Shaping a minibinder against a lytic transglycosylase domain

The starting design is a 75-residue minibinder with an acidic beginning and a tail rich in lysine and arginine. Its first two helices are joined by a short loop, and it does not sit on the target in any position that can be trusted. That target is a lytic transglycosylase domain-containing protein from Pararhodobacter zhoushanensis, and the sequence used may cover just one domain of it.

Target sequence: MKTTLALLVVLALAACGGGRPDDIDVPSRLFPGETPQMRVLIVRASRDLEIPEALLHRVIQRESDYRADARNGPYYGLMQILPQTARTMGFRGEPRELLDPEVNLRYAGRYLRGAWLVSDGDMDEAVMHYARGYYYDARDRCLLVETGLATRETNRRCR

Starting binder sequence: QDEELDKLAEEYAKLDLDPDDPDDQKLLQKMQKARFARWFADNKGGGKREYRRVLRQAAALFKAFKRRKRRKKRR

Computed backbone of the complex, before any changes:
């Protein structure tokens, strides 16, 4: 009885050339609460920011569970960014605009990229740096300018 | 439920921080630490004293920030 439902999904996999119809289970690749439109934005953000897509998913799941309209006090949207943090990352709009998932991904995504840069390829550390802030970690690594946290390096070693 | 962090953070959202001013960066970092400490207390158990300590520090930095910015505004 369940084999007929599998046939409707297998047609998409036949274009990939790797699977046989009956051998392929094609589960939804969307997380609970995620839409196809949201996934497109997340994939684009991962490419534009040069960070792992999985990193974005982990932060989004922790911060909003894919609810773009989430508000927890002063924290806005998909990645629960503070408006001042977004302004540091170049945002110049009204805080409510951070409830737009594309806007949130752009500016909170820049902040997450900074957390990634100070984490030496460790995804767990990047998630923690995003959550706790990483100003001094960036300073100690000569990354204040590259992360957008300052306009010049203040650590003497970085000259 | 802790309305104190929410009230502080709503006022904080209106600030115009200078990324090159280390006192402004201290405030930003402390606000983020307070949010994390609240999450930790809510989800991992323990840590309520640490949360309240960090929250008090954030409130003190915020008050000092407002005094500093008012004194610098002349024209």
């Amino acid at each position: 009885m369940k084999t007929t439902l599998a046939l409707l999904v297998v047609l998409a996999l036949a274009a990939c050339g790797g699977g046989r119809p009956d051998d392929i289970d094609v589960p939804s690749r969307l997380f609970p609460g995620e839409t196809p439109q949201m996934r497109v934005l997340i994939v684009r953000a991962s490419r534009d920011l040069e960070i792992p897509e999985a990193l974005l998913h982990r932060v989004i799941q922790r911060e909003s569970d894919y609810r773009a309209d989430a508000r927890n006090g002063p924290y806005y949207g998909l990645m629960q960014i503070l408006p001042q943090t977004a302004r540091t990352m170049g945002f110049r709009g009204e805080p409510r605009e951070l409830l737009d998932p594309e806007v949130n991904l752009r500016y909170a995504g820049r902040y997450l990229r900074g957390a990634w840069l100070v984490s030496d390829g460790d995804m767990d550390e990047a998630v923690m740096h995003y959550a706790r802030g990483y100003y001094y970690d960036a300073r100690d690594r000569c990354l204040l300018v590259e992360t957008g946290l300052a306009t010049r390096e203040t650590n003497r070693r970085c000259r | 439920q802790d309305e104190e962090l929410d009230k502080l953070a709503e006022e904080y959202a209106k600030l115009d921080l200078d990324p090159d001013d280390p006192d402004d960066q201290k405030l930003l970092q402390k606000m983020q630490k307070a949010r994390f400490a609240r999450w930790f207390a809510d989800n991992k158990g323990g840590g309520k004293r640490e949360y309240r300590r960090v929250l008090r520090q954030a409130a003190a930095l915020f008050k000092a920030f407002k005094r500093r910015k008012r004194r610098k505004k002349r024209r």

None of these binders was made or tested, and every structure and binding effect described here is a prediction. Each trial changes the baseline, meaning the best design so far, and is compared with it. All substitutions are in the binder.

What happens with Y12W/Q25E, which enlarges an aromatic ring in the first helix and adds a negative charge to the second? The pair is predicted to be harmful. Neither the baseline nor the variant has a reliable placement on the target, so there are no contacts to explain the result, and neither substitution can be singled out.

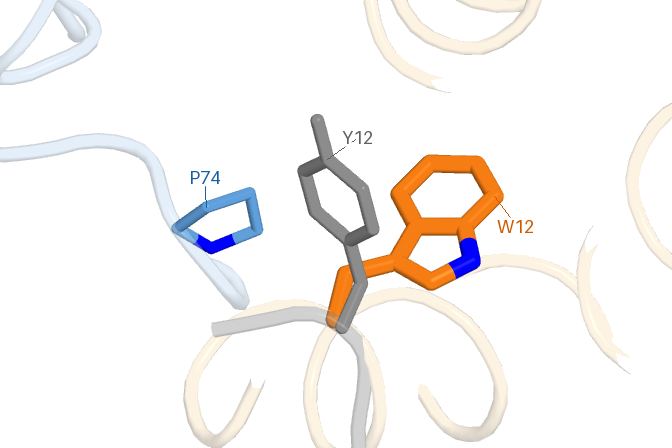
Y12W near target P74, with the old binder laid onto the new pose and, as in all the close-ups, the old side chain gray, the new one orange and target residues blue. These views use one predicted model apiece and draw its polar contacts as dashes; the text goes by what most predictions agree on, which may be fewer bonds.

How does R35Q fare, trading a positive charge in the second helix for a neutral amide? It is predicted to be harmless, performing about as the baseline does. The binder still has no settled position, so this says little about what the arginine could do in a formed interface. The baseline keeps R35.

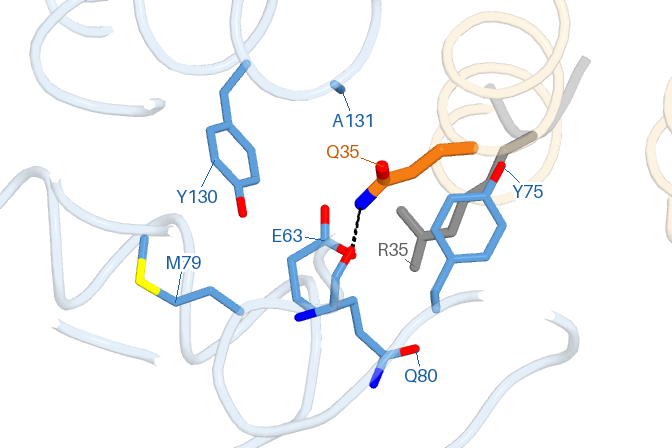
R35Q with target residues including E63, Y75 and Q80.

What does Q29I do, putting a branched hydrophobic side chain in the second helix? The predicted effect is negative. Isoleucine gives up glutamine's side-chain hydrogen bonding and is somewhat less suited to a helix, but with the binding mode unresolved, either is only a possible cause.

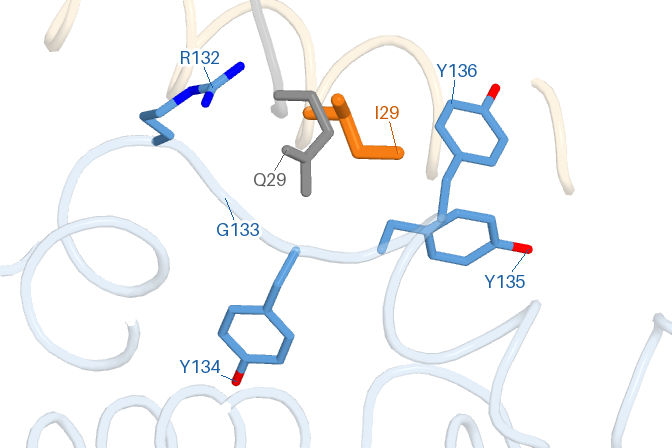
Q29I beside the target stretch from R132 to Y136.

And Q29E/R35Y, which places an acid and an aromatic ring on that same helix? This combination is predicted to be harmful. Glutamate keeps the shape of glutamine but normally cannot donate a hydrogen bond, while tyrosine removes a positive charge. No dependable pose emerges to show which difference matters.

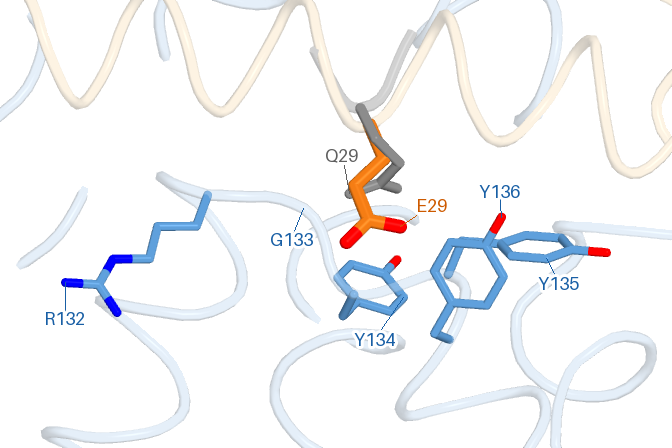
Q29E with target residues R132 through Y136.

What comes of M31L/Q32N, two conservative substitutions side by side in the second helix? Their predicted effect is negative. Leucine keeps position 31 hydrophobic, and asparagine keeps the amide at position 32 on a shorter arm. The placement stays uncertain, leaving the decline unexplained.

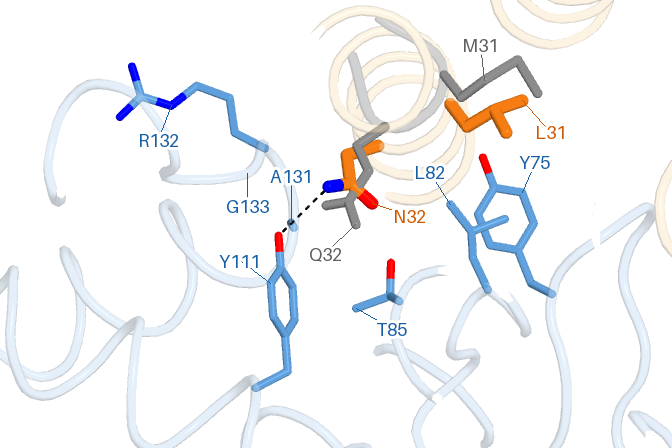
Q32N and M31L with target residues including Y111, R132 and G133.

How about Q32L, which exchanges that amide for a hydrocarbon of similar size? The substitution is predicted to be harmful. Leucine is comfortable in helices, so lost polarity is a likelier cause than a weakened helix, although there is no credible interface against which to check the idea.

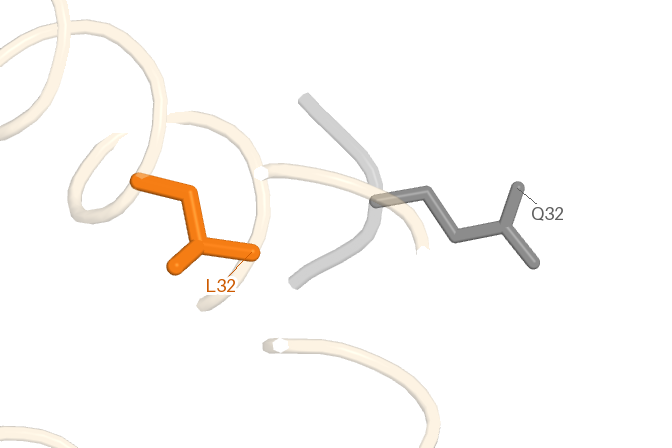
Q32L, with the old binder laid onto the new pose and no target residue near enough to draw.

What follows from K26R/Q32F, which swaps one basic residue for another and puts a phenyl ring at position 32? The predicted effect is negative, and the binder remains without a clear site. Three replacements for Q32 have now appeared in poorer designs, though only the leucine was tried alone.

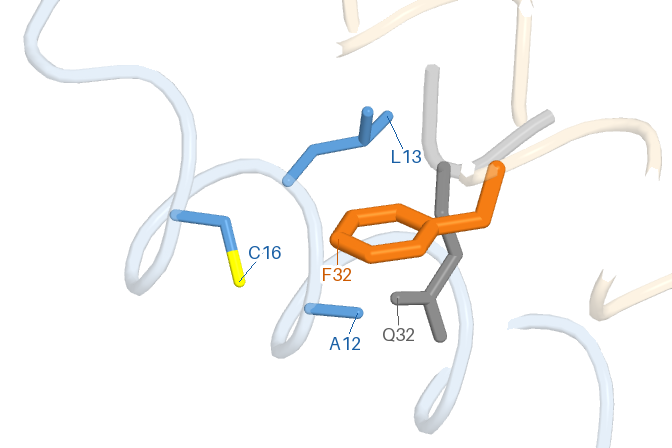
Q32F near target A12, L13 and C16, with the old binder laid onto the new pose.

What about A13L/L28A, adding hydrophobic bulk to the first helix and removing it from the second? The exchange is predicted to be harmful. It might alter how the helices fit together, but no trustworthy contacts are available to account for it. The starting design is still the baseline.

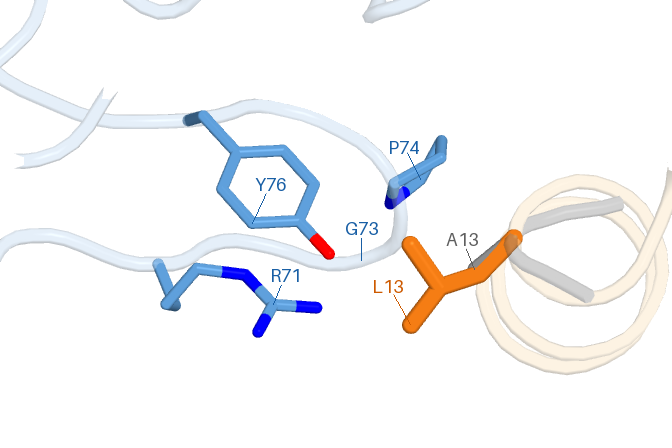
A13L near target R71, G73, P74 and Y76, with the old binder laid onto the new pose.

What does A13D/L17A bring, with an acid in the first helix and a smaller side chain in the loop? The pair is predicted to be very helpful. The binder now takes up a well-defined position. Its D13 rests against target P83, hydrogen bonds to the backbone of Q84 and forms a salt bridge with R87, which also hydrogen bonds to the D13 backbone. Binder A17 only grazes target Q84.

Aspartate plausibly suits this spot because target P83 and Q84 lie at the start of a helix, where free backbone NH groups welcome a carboxylate, and R87 supplies an opposite charge. Removing the leucine may also have made room, and the two effects cannot be separated. Both substitutions enter the baseline.

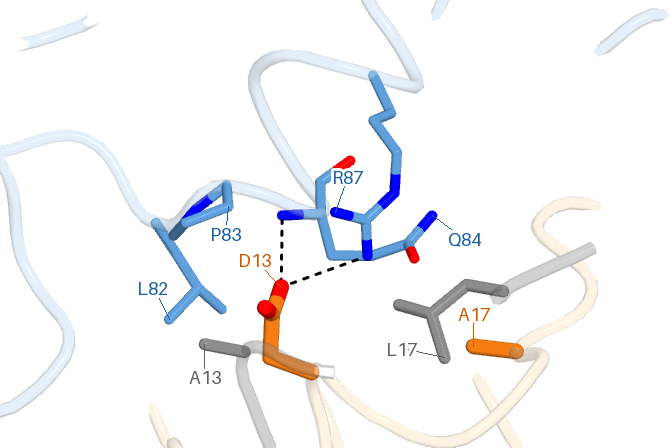
A13D and L17A with target L82, P83, Q84 and R87.

How does the design respond to D20N, which neutralizes an acid in the loop? The predicted effect is positive. Binder D20 already hydrogen bonds to target T151 and to its backbone, and N20 keeps both interactions while also nestling against A150. Elsewhere, binder Q29 gains a hydrogen bond to the backbone of target G133 but stops leaning on Y135, and binder A9 loses its contact with target P74.

The partners of position 20 are uncharged, so an amide may serve them as well as an acid while costing less to pull out of water. The shifts elsewhere could contribute too. D20N is carried forward.

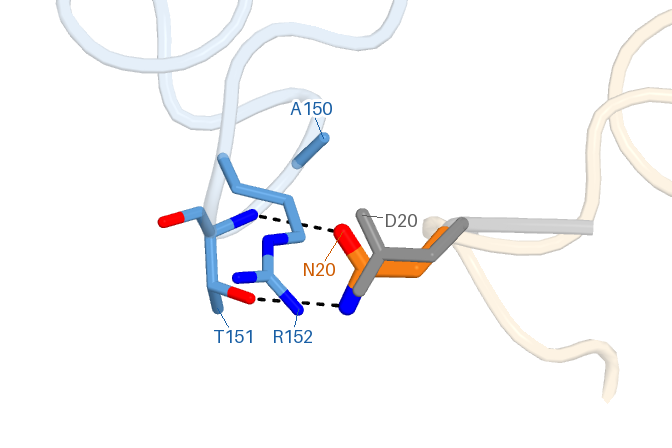
D20N beside target A150, T151 and R152.

What is the effect of D6K, a charge reversal early in the first helix? It is predicted to be very harmful. In the baseline, D6 lies against G73 and P74 in a target loop, and with lysine there the binder no longer has a reliable pose. No salt bridge is broken, so these contacts do not fully explain so large a loss. The longer side chain may fit poorly, or a positive charge may be unfavorable near the start of the binder's helix. D6 stays.

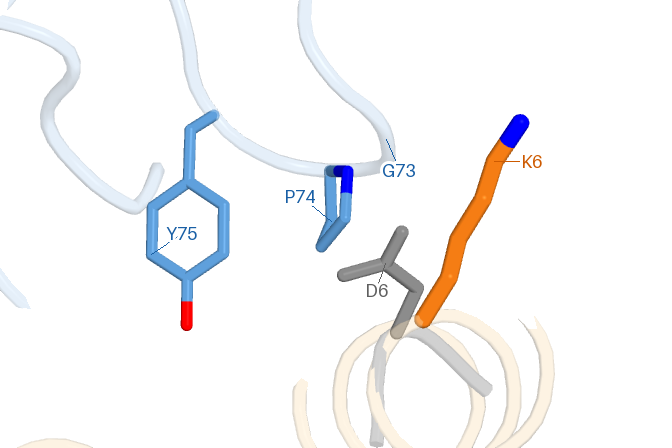
D6K with target G73, P74 and Y75, the variant laid onto the earlier design's pose.

What happens with L15I/P22E, which reshapes a hydrophobic loop residue and replaces a proline with an acid at the start of the second helix? Together they are predicted to be helpful. Binder P22 only brushed target Y135 and Y136, whereas E22 packs against Y135, hydrogen bonds to Y135 and T154, and forms a salt bridge with R139. L15 had no consistent target contact, and I15 now hydrogen bonds to target Q84 through its backbone. Binder Y12 gains a similar backbone bond to Q84, and binder E10 comes to rest on target P74.

Glutamate appears well matched to a patch offering two hydroxyls and a positive charge, while isoleucine may act indirectly through the shape of the loop. Neither was tried alone, so they share the credit and join the baseline together.

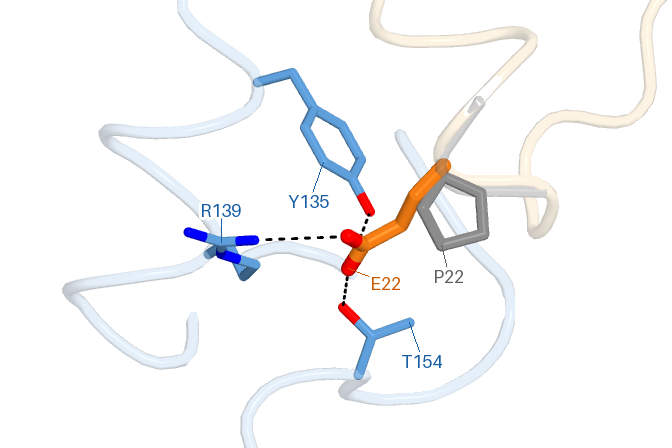
P22E with target Y135, R139 and T154.

How does P19I/Q32N fare, removing a loop proline and shortening an amide in the second helix? The predicted effect is strongly negative. Binder P19 lightly touched target T88, Y135, L149 and A150, while I19 packs against T88 alone. Binder Q32 hydrogen bonded to target Y111 and lay against R132 and G133, but N32 keeps only the R132 contact.

Although binder N20 gains packing on target T151, the backbones of binder Y12 and A17 lose their hydrogen bonds to target Q84, and binder E22 loses its bond to target T154. A loosened loop and a shortened reach are both plausible causes, and this trial cannot tell them apart. Neither substitution is kept.

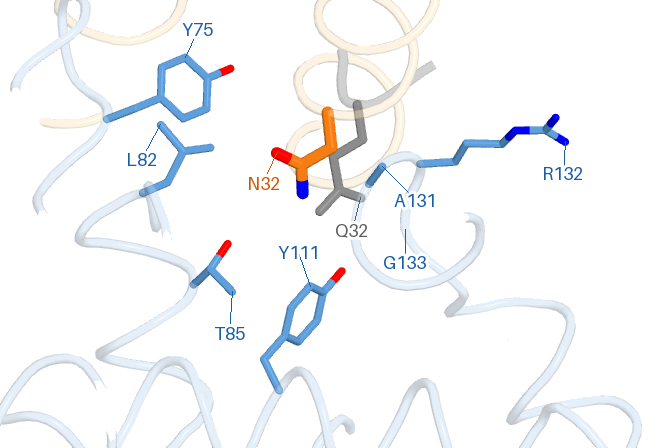
Q32N with surrounding target residues including Y111, A131, R132 and G133.

What does R35Y do by itself, setting an aromatic ring in the second helix of the current baseline? It is predicted to be very harmful. Binder R35 forms a salt bridge with target E63 and lies against Y75, and with tyrosine in its place the whole pose becomes uncertain. The ring cannot pair with the acid and may be too rigid for the space. The harmless R35Q result does not contradict this, since that baseline had no established salt bridge to lose. R35 remains.

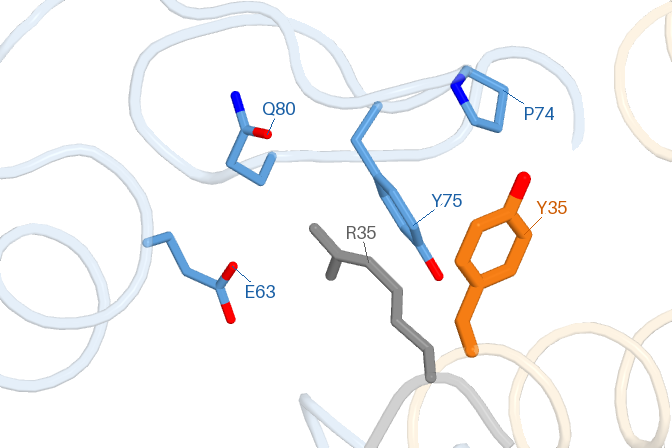
R35Y with target E63, P74, Y75 and Q80.

And Y12N/F36E, which turns an aromatic residue in each helix into a polar one? The predicted effect is strongly negative. Binder Y12 packed against target L82 and Q84 and hydrogen bonded to Q84 through its backbone, whereas N12 scarcely reaches Q84. Binder F36 rested on target M128 and R132. E36 keeps R132, adds A131 and forms a salt bridge with R62, but leaves M128.

New packing appears elsewhere, with binder A17 and L28 on target Q84 and binder K33 on target R132. However, binder D13, Q29 and Q32 lose their hydrogen bonds to the target's Q84 backbone, G133 backbone and Y111, respectively. The new salt bridge apparently cannot make up for the lost aromatic packing and hydrogen bonds, though the blame cannot be divided between the substitutions. The baseline is unchanged.

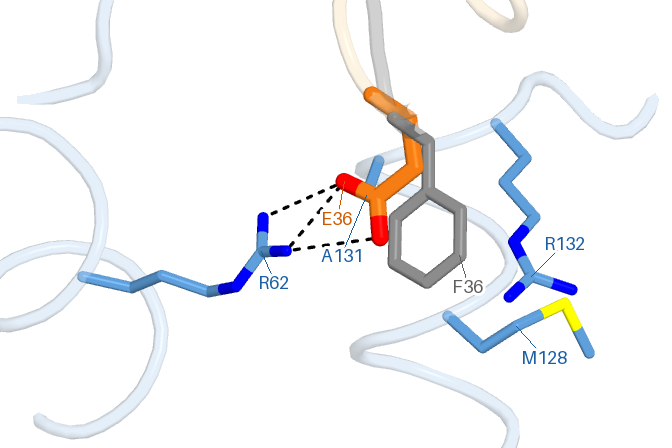
F36E with target R62, M128, A131 and R132.

What does Q32N do alone, taking a single methylene out of the side chain? It is predicted to be very harmful. As before, N32 still touches target R132 but loses the hydrogen bond to Y111 and the contact with G133. The only gain is binder F36 packing against target A131. Asparagine is probably too short to deliver its amide to Y111. Since this substitution is enough to cause a large loss, the earlier pairing leaves the effect of P19I unknown. Q32 is retained.

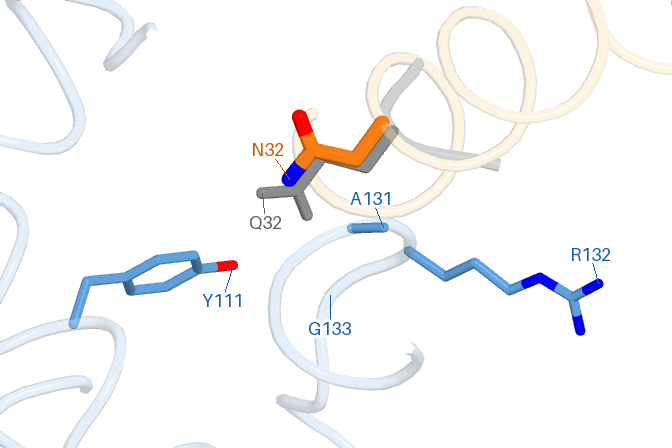
Q32N with target Y111, A131, R132 and G133.

The best design overall is the baseline carrying A13D/L15I/L17A/D20N/P22E. It is predicted to bind far better than the starting design, with a confidently modelled interface.

Final binder sequence: QDEELDKLAEEYDKIDADPNDEDDQKLLQKMQKARFARWFADNKGGGKREYRRVLRQAAALFKAFKRRKRRKKRR

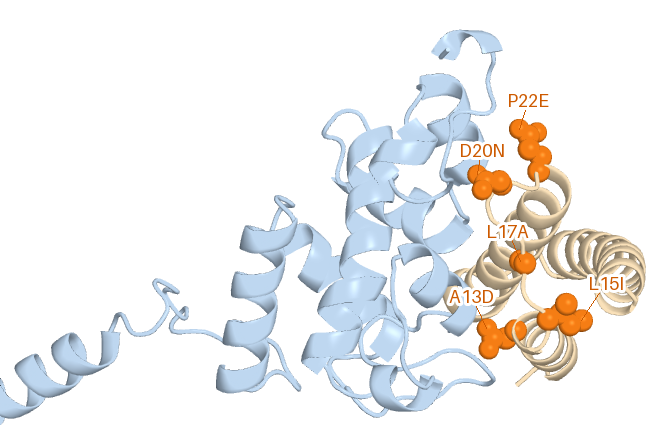
The whole final complex, with the target pale blue, the binder pale orange and the side chains that differ from the start as orange spheres.

The predictions favor a binder that meets this target with two helices and the loop between them. In the first helix, they favor aspartate at 13 for target Q84 and R87, tyrosine at 12 against L82 and Q84, and aspartate over lysine at 6 beside G73 and P74. In the loop, asparagine at 20 suits target A150 and T151, while I15 and A17, each introduced alongside another substitution, bond to Q84 through their backbones.

In the second helix, the modelled interface uses glutamate at 22 for target Y135, R139 and T154, and glutamine at 29 for the backbone from G133 to Y135. The predictions favor a full-length glutamine at 32 to reach target Y111 and arginine at 35 to pair with E63. Binder F36 covers target M128 and R132, and binder W39, never varied, packs against target R62. The changes most clearly disfavored are lysine at 6, a shortened amide at 32, tyrosine at 35, and the joint replacement of the rings at 12 and 36 with polar side chains.